# Designing a nanobody against the Asn79 loop of uL24

Asn79 is the residue to know first at this site. It sits in a loop running Pro76-Lys77-Cys78-Asn79-Lys80-Pro81, flanked by lysines, and in the starting design four nanobody residues touch it: Pro33, Thr50, Asn52 and Asn57. The target is bacterial ribosomal protein uL24, and the binder is a nanobody of 116 residues. Every structure and every ranking here comes from a prediction model; no assay has measured any of this binding.

Target sequence: MNKMSIKKGDTVIVLSGKDKGKQGKVETVLPKEGKVVVEKVNVVSRHTKPRQQGDEGGIIKKEAPIYACKVMRVCPKCNKPTRPAHKLLADGKKVAVCKKCGAEI

Starting nanobody: QVQLVESGGGLVQPRGSLRLSCAASGFTSSYVPLSWYRQAPGKEREMVSTINLGTGNINYSDSVKGRFTISRDNAKNTVYLHMNSLKPEDTAVYYCNAYSLDGEPWGQGTQVTVSS

Modelled complex:
């Protein structure tokens, strides 16, 4: 089973591509594909089907998945993008810490 | 190229107030994390407050929480640090710092001195 370091609810910044520099909250993690869905990032247009008689359907905007390697987590304490380090606590548990400010994240 | 200019420092009595300004120029977008740091003589530079201009996330160090407020004026590309209930231990040079994917610029600093 592959581990994802990015979790639902994390804030990330896009490092490359058409959305480079955008930030958003992770809405969904797709670990098997190595992808994430990020609020207001990689927005595409979709056609909606009518749900019942008389409903015309329409076109909506929706965030599509992007590869997790294209984003970096933003530390909530210092607001800087960081690749977390890991720290072993006295009780043997590992926690993620921000390399820039040292805060547990 | 990004430039940051701090202003608003000065000499103030204990329990007094000051407002620092950080005017930013040269950014190509409005989503830039911007932070206030300070450095007292003989000490390491420490973060005071930060605002993520893209997400709105704000944080403060424990030493200033409840006394300092960070705010922004996007029309002027300016971030403010409102400092209230100032103490002698707040004496330091205050620096503005920004982050972008292309660099991490710093301002020249503005001196704040709290004396009694």
């Amino acid at each position: 089973m592959n581990k994802m370091s990015i979790k639902k609810g994390d804030t990330v910044i896009v490092l490359s591509g058409k959305d480079k520099g955008k930030q958003g909250k992770v809405e969904t993690v797709l670990p098997k594909e190595g992808k994430v869905v990020v609020e207001k990032v990689n927005v595409v247009s979709r056609h909606t089907k009518p749900r019942q008689q008389g409903d015309e359907g329409g076109i909506i905007k929706k965030e599509a998945p992007i590869y997790a390697c294209k984003v970096m987590r933003v530390c909530p304490k210092c607001n800087k993008p960081t690749r977390p380090a890991h720290k072993l606590l006295a009780d043997g548990k590992k926690v993620a810490v921000c390399k820039k400010c040292g805060a547990e994240i | 190229q990004v430039q940051l200019v701090e202003s608003g420092g000065g000499l103030v009595q204990p329990r007094g107030s000051l407002r620092l300004s950080c005017a930013a120029s040269g950014f190509t977008s409005s989503y830039v994390p911007l932070s206030w740091y300070r450095q007292a003589p003989g000490k390491e530079r420490e973060m005071v407050s930060t605002i993520n201009l893209g997400t709105g996330n704000i944080n403060y160090s424990d030493s200033v929480k409840g006394r300092f407020t960070i705010s922004r004026d996007n029309a002027k590309n300016t971030v403010y640090l409102h400092m209230n209930s100032l103490k002698p231990e707040d004496t330091a040079v205050y620096y503005c710092n920004a982050y972008s994917l292309d660099g991490e610029p710093w301002g020249q600093g503005t001196q704040v001195t709290v004396s009694s």

Both chains are numbered sequentially, not by an antibody scheme. Around Asn79 the site offers a small nonpolar patch (Ile13, Leu15, Met72, Pro81), the polar side chain of Gln23, and several lysines. In the starting design, CDR2 covers Asn79 and Gln23, while CDR3 reaches the patch with Leu101 and Lys80 with Glu104.

## CDR2 over Asn79, and the CDR3 tip

The first variant combines N52R, G54H and N97Q. Tagged with these mutations, the binder is predicted to bind the target far less readily, and the best design so far stays as it is. Asn52 had hydrogen-bonded to Gln23 and packed against Asn79, Asn97 had hydrogen-bonded to Lys80, and Gly54 had only grazed Gln23. The model no longer places the variant reliably, so the new contacts can't be read. Bulk may be part of the problem, since all three replacements are larger.

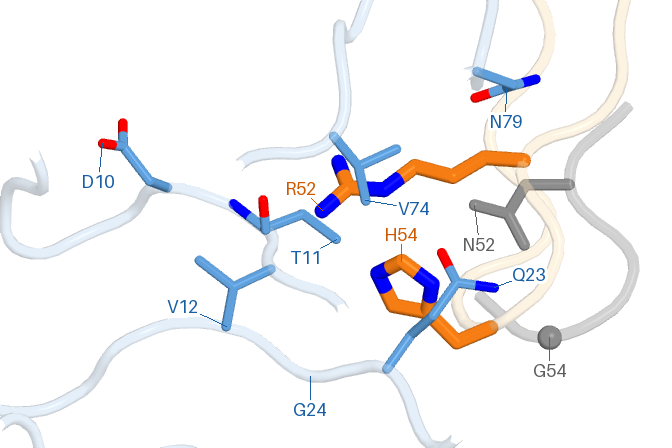
N52R and G54H, with the variant laid onto the earlier design's pose: old side chains in gray, new ones in orange, and target residues including Gln23 and Asn79 in blue. Dashes in these pictures mark polar contacts in a single prediction; the text follows the consensus of the predictions, so the two can differ.

Next comes D102Y, alone at the tip of CDR3. With it, the overall complex is predicted to be just as tightly bound, so the mutation is not carried forward. Asp102 hardly reaches the target's Lys20; Tyr102 lies against it. A ring resting on the lysine may simply offer about as much as a nearby negative charge.

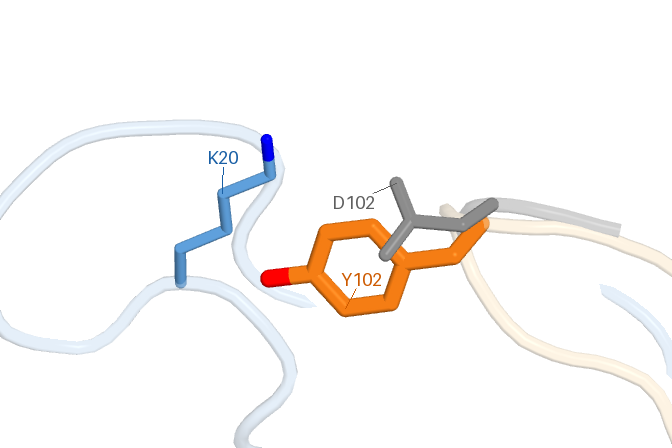
D102Y beside the target's Lys20.

P33K, T50Y and N59R are made together. They push predicted binding sharply downward, and the best design so far is unchanged. Pro33 and Thr50 had both met Asn79, and the side chain of Asn59 had hydrogen-bonded to the backbone of Lys77. None of the replacements settles into a dependable position. Two of them add positive charge near Lys77 and Lys80, so repulsion is a likely contributor, though Tyr50 can't be cleared.

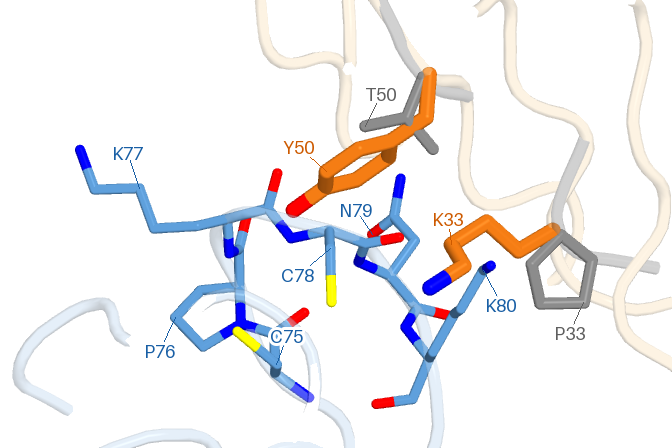
P33K and T50Y, with the variant laid onto the earlier design's pose, near Cys78, Asn79 and Lys80.

## CDR3 against the nonpolar patch and the lysines

This variant carries G54S, Y99F and L101Y. Its predicted interaction with the target is weaker than that of the best design so far, which stands. Ser54 now packs on Gln23, Phe99 touches Lys80 as well as Pro81, and the binder's Tyr31 picks up Ile13. Against those gains, position 101 gives up Ile13 and Leu15 and keeps only Lys20. Tyrosine's polar hydroxyl may suit that nonpolar patch less well than leucine does, but the three mutations aren't separated.

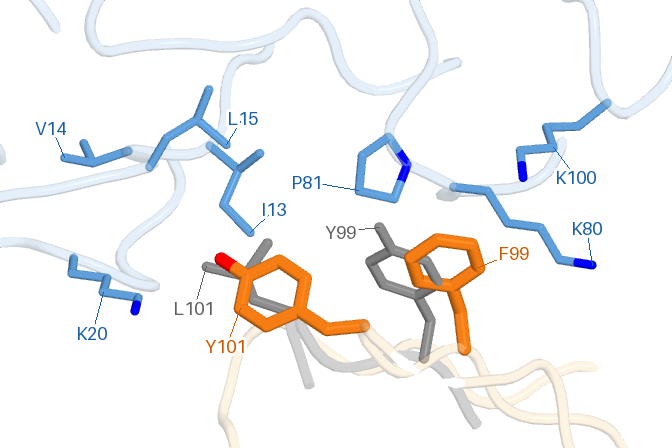
Y99F and L101Y, near Ile13, Leu15, Lys20, Lys80 and Pro81.

S35L, Y99L and E104P follow. With all three, the binder is predicted to bind far less readily, and none is kept. Ser35 had sat just within reach of Cys78, Tyr99 had packed on Pro81, and Glu104 had formed a salt bridge with Lys80. The variant has no trustworthy pose. Proline can't replace the negative charge facing Lys80, which probably hurts, although either leucine could also be at fault.

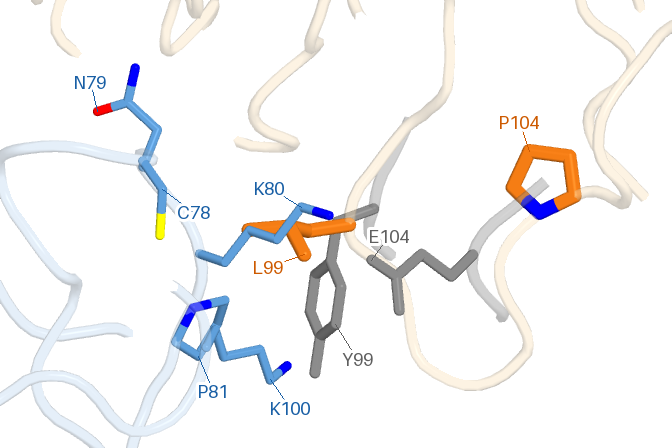
Y99L and E104P, with the variant laid onto the earlier design's pose, near Lys80, Pro81 and Lys100.

E104D is tested by itself. The complex is predicted to be more tightly bound, and Asp104 becomes part of the best design so far. The residue makes a salt bridge with Lys80 both before and after. Aspartate keeps the charge on a shorter side chain, but the contacts alone don't explain the gain.

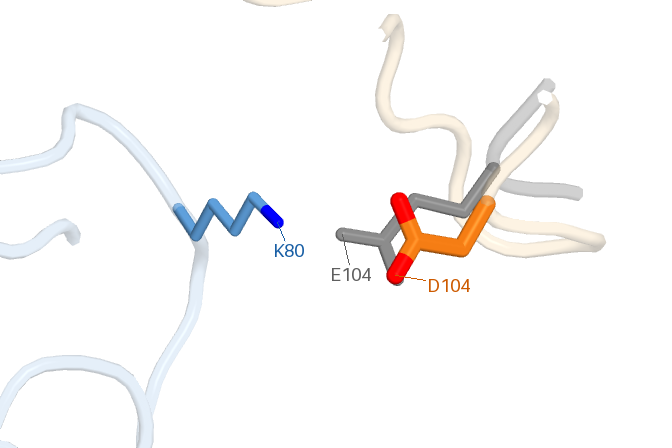
E104D facing the target's Lys80.

On that background, D102E and G103E are added together. They push predicted binding upward, and both are carried forward. Glu102 keeps the salt bridge with Lys20 that Asp102 makes in this background, while position 103 has no steady contact in either form. The visible change is next door, where Tyr99 gains a hydrogen bond to Lys100. That fits the improvement, but it can't be credited to one mutation or the other.

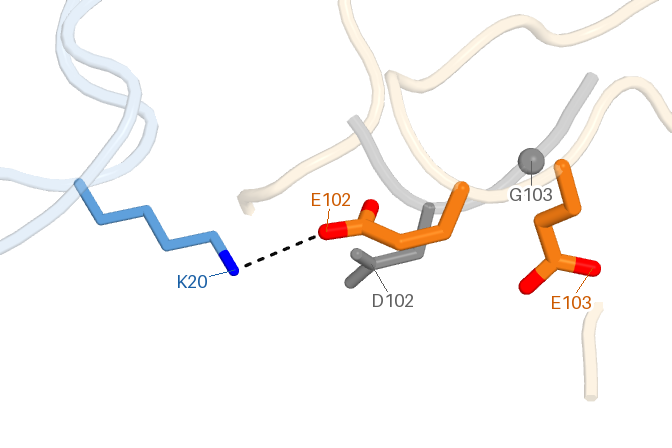
D102E and G103E near the target's Lys20.

## Tyr99 between Lys80 and Lys100

Y99R is a single mutation. Carrying it, the binder forms a predicted interaction with the target far weaker than that of the best design so far, and tyrosine stays. Tyr99 packs on Lys80 and Pro81 and hydrogen-bonds to Lys100. Arginine yields no reliable pose. Putting a positive charge between two lysines is the likely reason.

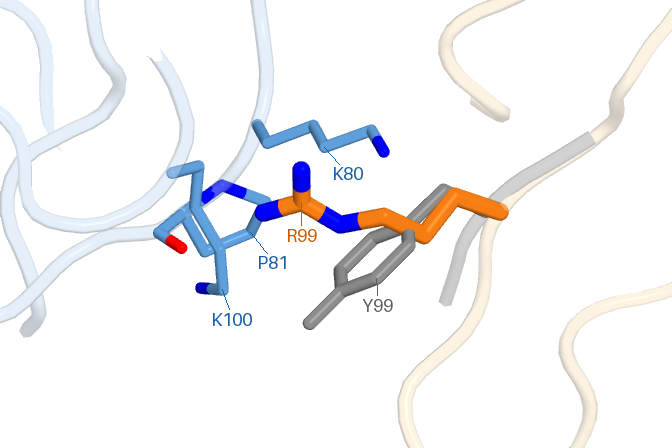
Y99R, with the variant laid onto the earlier design's pose, near Lys80, Pro81 and Lys100.

Y99W tests a larger ring at the same place. With tryptophan, the binder is predicted to bind less readily, and the best design so far again holds. Trp99 packs on Ile13 and Pro81 but loses Lys80 and the hydrogen bond to Lys100. Val32 also lets go of Pro81, and Asn59 loses its hydrogen bond to the backbone of Pro76. Tryptophan appears too large to keep tyrosine's set of contacts.

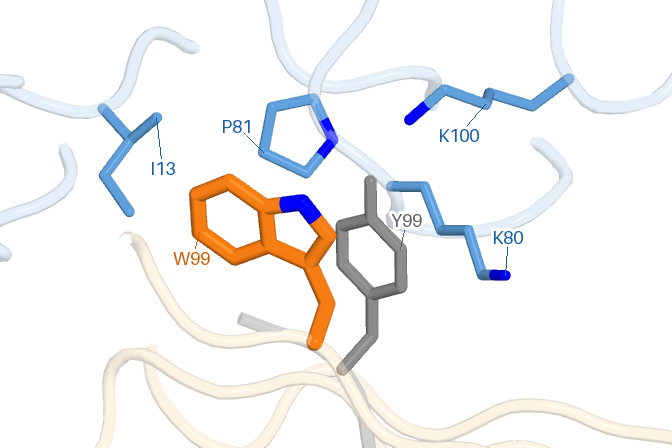
Y99W near Ile13, Lys80, Pro81 and Lys100.

## The floor beneath Cys78 and the polar residues of CDR2

S35Y, I51L and E102F come as a set. The complex is predicted to be much more loosely bound, and all three are dropped. Ser35 and Ile51 had made only slight contact, with Cys78 and Asn79 respectively, while Glu102 had paired with Lys20. No dependable pose remains. The bulk of tyrosine at the small Ser35 position is a plausible cause, and S35L also sat in a failing set, but neither case isolates it.

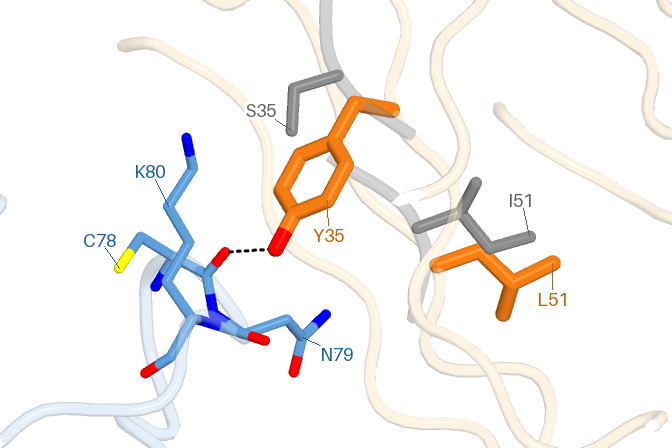
S35Y and I51L near Cys78, Asn79 and Lys80.

G54V, N57T and E103G are combined next. They push predicted binding strongly downward, leaving the best design so far in place. Val54 packs on Gln23, and Asp104 gains a salt bridge with Lys80. Position 57 loses more: the Asn57 side chain had hydrogen-bonded to Asn79 and to the backbone of Pro76, and only the link from the binder's own backbone to Asn79 survives. Three other contacts also vanish: Val32 on Pro81, Tyr37 to Lys80, and Thr50 to the backbone of Cys78. Threonine lacks asparagine's amide, which may account for part of the loss.

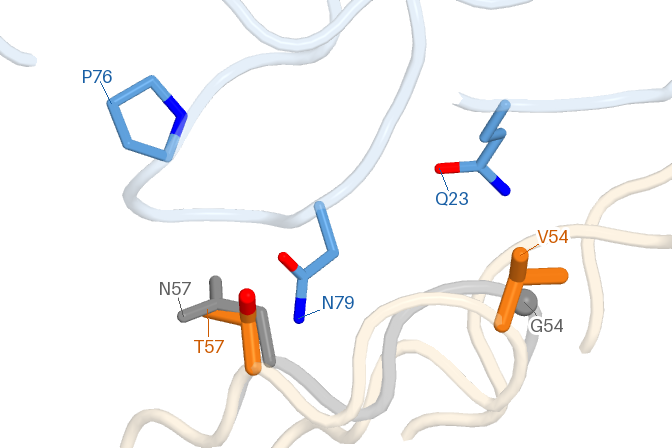
G54V and N57T near Gln23, Pro76 and Asn79.

Another CDR2 variant has S29G, N52A and N57L. Its predicted interaction is far weaker than that of the best design so far, and nothing is kept. Ser29 had no steady contact, but Asn52 and Asn57 between them had supplied hydrogen bonds to Gln23, Asn79 and the backbone of Pro76. The model can't place this variant with confidence. Alanine and leucine have no polar group to make such bonds, a likely reason for the failure.

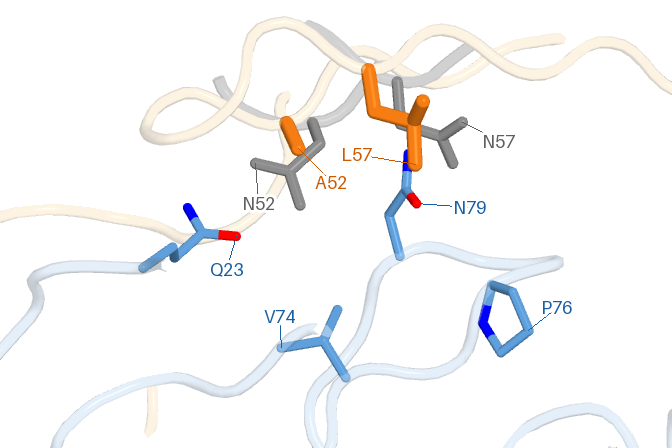
N52A and N57L near Gln23, Pro76 and Asn79.

## CDR1 beside Asn79, with the acidic tip

P33A, E102D and E103L are made together. With them, the binder is predicted to bind about as before, so the best design so far doesn't change. Ala33 still packs on Asn79, Asp102 still pairs with Lys20, and position 103 still has no steady contact. The same three outside contacts disappear as with G54V, N57T and E103G, yet here there is no clear penalty. Their loss alone is therefore a poor explanation for that earlier drop.

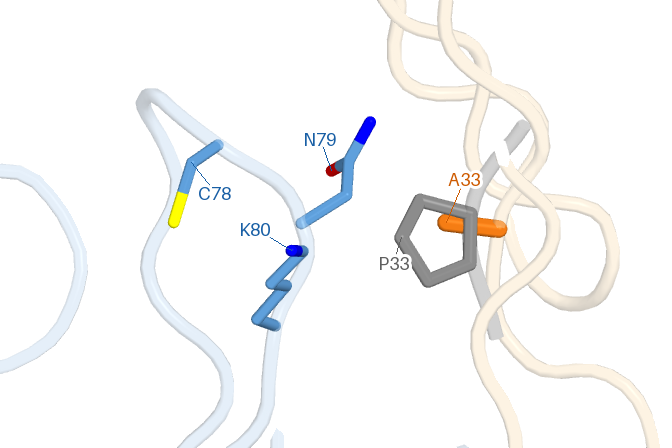
P33A near Cys78, Asn79 and Lys80.

S30K, G54I and E102D form the next variant. The complex is predicted to be more loosely bound, and the mutations are set aside. Ile54 packs on Gln23, Asp104 pairs with Lys80, and Asp102 barely meets Lys20. Lys30, like Ser30, has no steady contact. E102D was harmless in the previous set, so suspicion falls more on the other two; an extra positive charge may suit this lysine-rich target poorly.

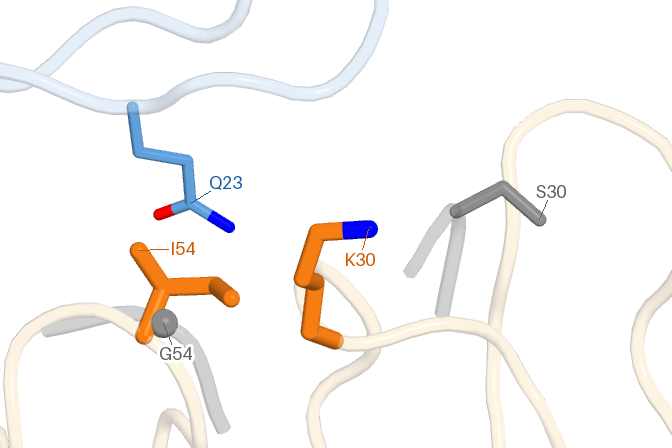
S30K and G54I, with the target's Gln23.

## Ile13, Pro81 and the pocket shared by CDR1 and CDR3

V32I, P33A and L101F are introduced together. They push predicted binding upward, and all three join the best design so far. Ile32 reaches Ile13 as well as Pro81, where Val32 had only Pro81. Phe101 extends from Leu15 and Pro81 to Ile13 and Met72. Ala33 still packs on Asn79. Asn59 loses its hydrogen bond to the backbone of Pro76, and Glu102 its salt bridge with Lys20. Greater nonpolar contact probably outweighs those losses, though this variant can't say which mutation matters.

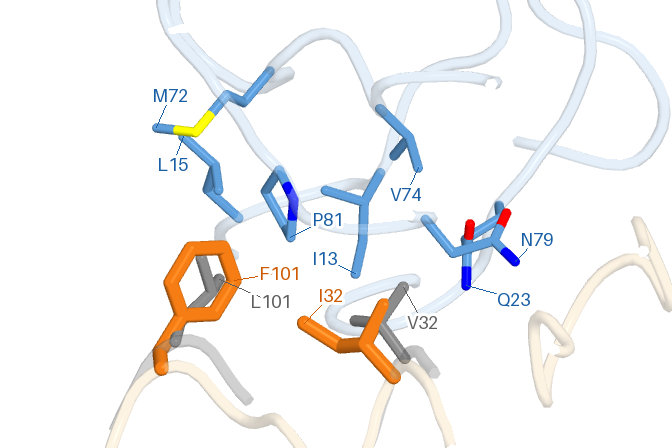
V32I and L101F near Ile13, Leu15, Met72 and Pro81.

I32V and A33P now undo two of those changes. The binder's predicted interaction is weaker than that of the best design so far, so isoleucine and alanine remain. Val32 keeps Pro81 but loses Ile13, while Pro33 packs on Asn79 just as Ala33 does. The smaller side chain at 32 is the likelier cause.

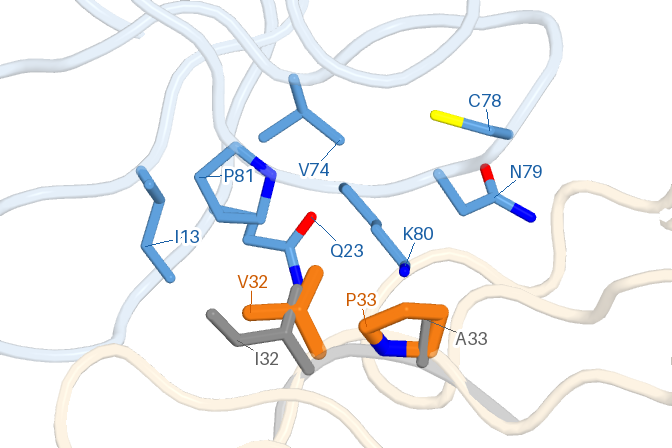
I32V and A33P near Ile13, Asn79 and Pro81.

I32V is then paired with F101L. This variant is predicted to bind less readily, and both mutations are rejected. Val32 touches Ile13 but not Pro81, and Leu101 swaps Met72 and Pro81 for Lys20. Salt bridges from Glu102 to Lys20 and Asp104 to Lys80 both appear, yet they don't seem to make up for the reduced nonpolar contact.

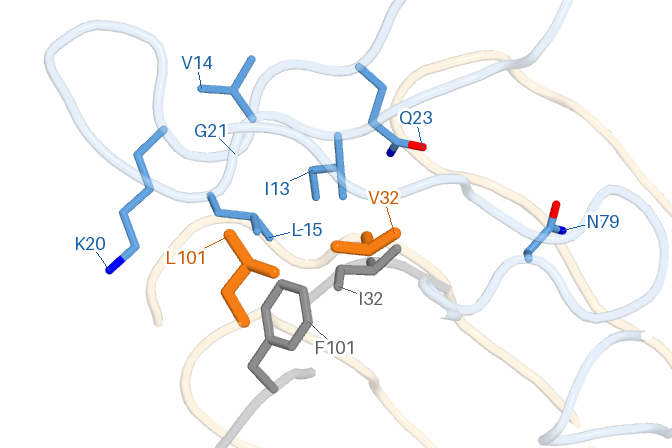
I32V and F101L near Ile13, Leu15 and Lys20.

A33P with F101L leaves Ile32 in place. The complex is predicted to be about as tightly bound, and the best design so far stays. Pro33 still packs on Asn79; Leu101 loses Ile13 and Met72 but keeps Leu15 and Pro81, and Glu102 regains Lys20. With Ile32 present, these two reversals together cost nothing clear.

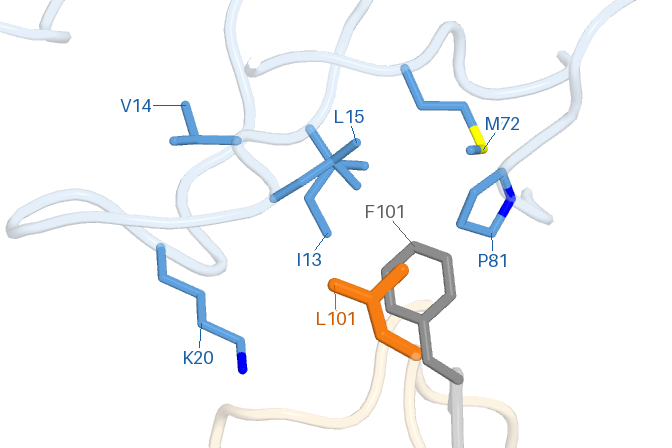
F101L near Ile13, Leu15, Lys20, Met72 and Pro81.

I32V alone isolates the CDR1 position. It pushes predicted binding downward, and Ile32 is retained. Val32 still packs on Ile13 and Pro81, and the only contact lost is Thr55 on Gln23. Valine's smaller nonpolar surface may explain the drop, though the contact changes are modest.

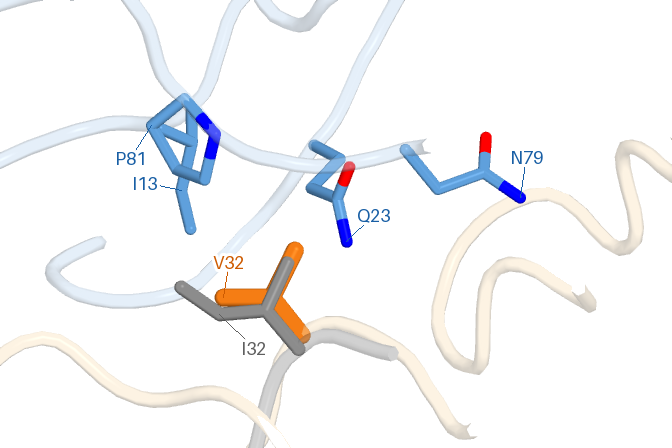
I32V near Ile13, Gln23, Asn79 and Pro81.

## The best design overall

The best design is the one carrying V32I, P33A, L101F, D102E, G103E and E104D. It is predicted to bind far better than the starting design, with a confidently modelled interface.

Best nanobody: QVQLVESGGGLVQPRGSLRLSCAASGFTSSYIALSWYRQAPGKEREMVSTINLGTGNINYSDSVKGRFTISRDNAKNTVYLHMNSLKPEDTAVYYCNAYSFEEDPWGQGTQVTVSS

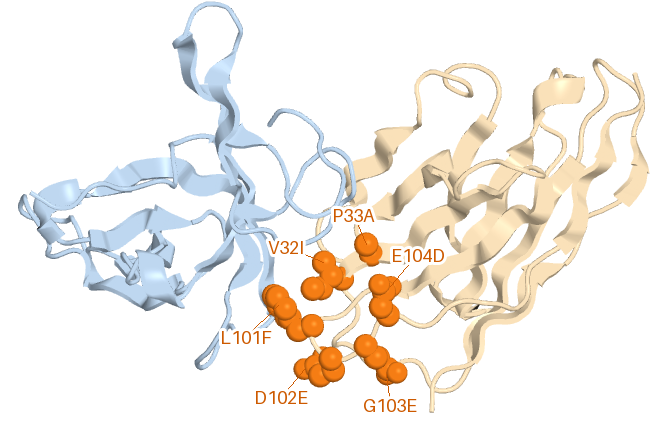
The whole complex, target in pale blue and binder in pale orange, with the side chains that differ from the starting design as orange spheres.

## What this target wants from a binder

The predictions favor a nonpolar side chain at binder position 32, with isoleucine ahead of valine. This is the best-supported lesson: valine loses ground alone and in both pairs, and the gain survives when positions 33 and 101 are reversed together. Position 101 also faces the nonpolar patch. Phenylalanine and leucine both serve there, while tyrosine appears only in a weaker combination.

Position 99 wants tyrosine, which can pack on Lys80 and Pro81 and hydrogen-bond to Lys100. Arginine is strongly disfavored and tryptophan plainly so, each tested alone. In CDR2, keeping Asn52 and Asn57 looks wise, because their side chains answer Gln23, Asn79 and the backbone of Pro76. Every set that replaces either one falls far behind, though never in isolation.

Acidic residues suit the lysines near the CDR3 tip. Aspartate at 104 beats glutamate in a direct comparison, but the salt bridges there come and go between models, so they are weak guides by themselves. Position 102 tolerates some variety, and position 33 accepts proline or alanine.

What to avoid is added positive charge facing the lysines, most clearly at position 99. Bulk at Ser35 and any side chain at Gly54 also deserve caution: every set containing them loses, even when the new residue at 54 packs on Gln23, but their separate effects remain untested.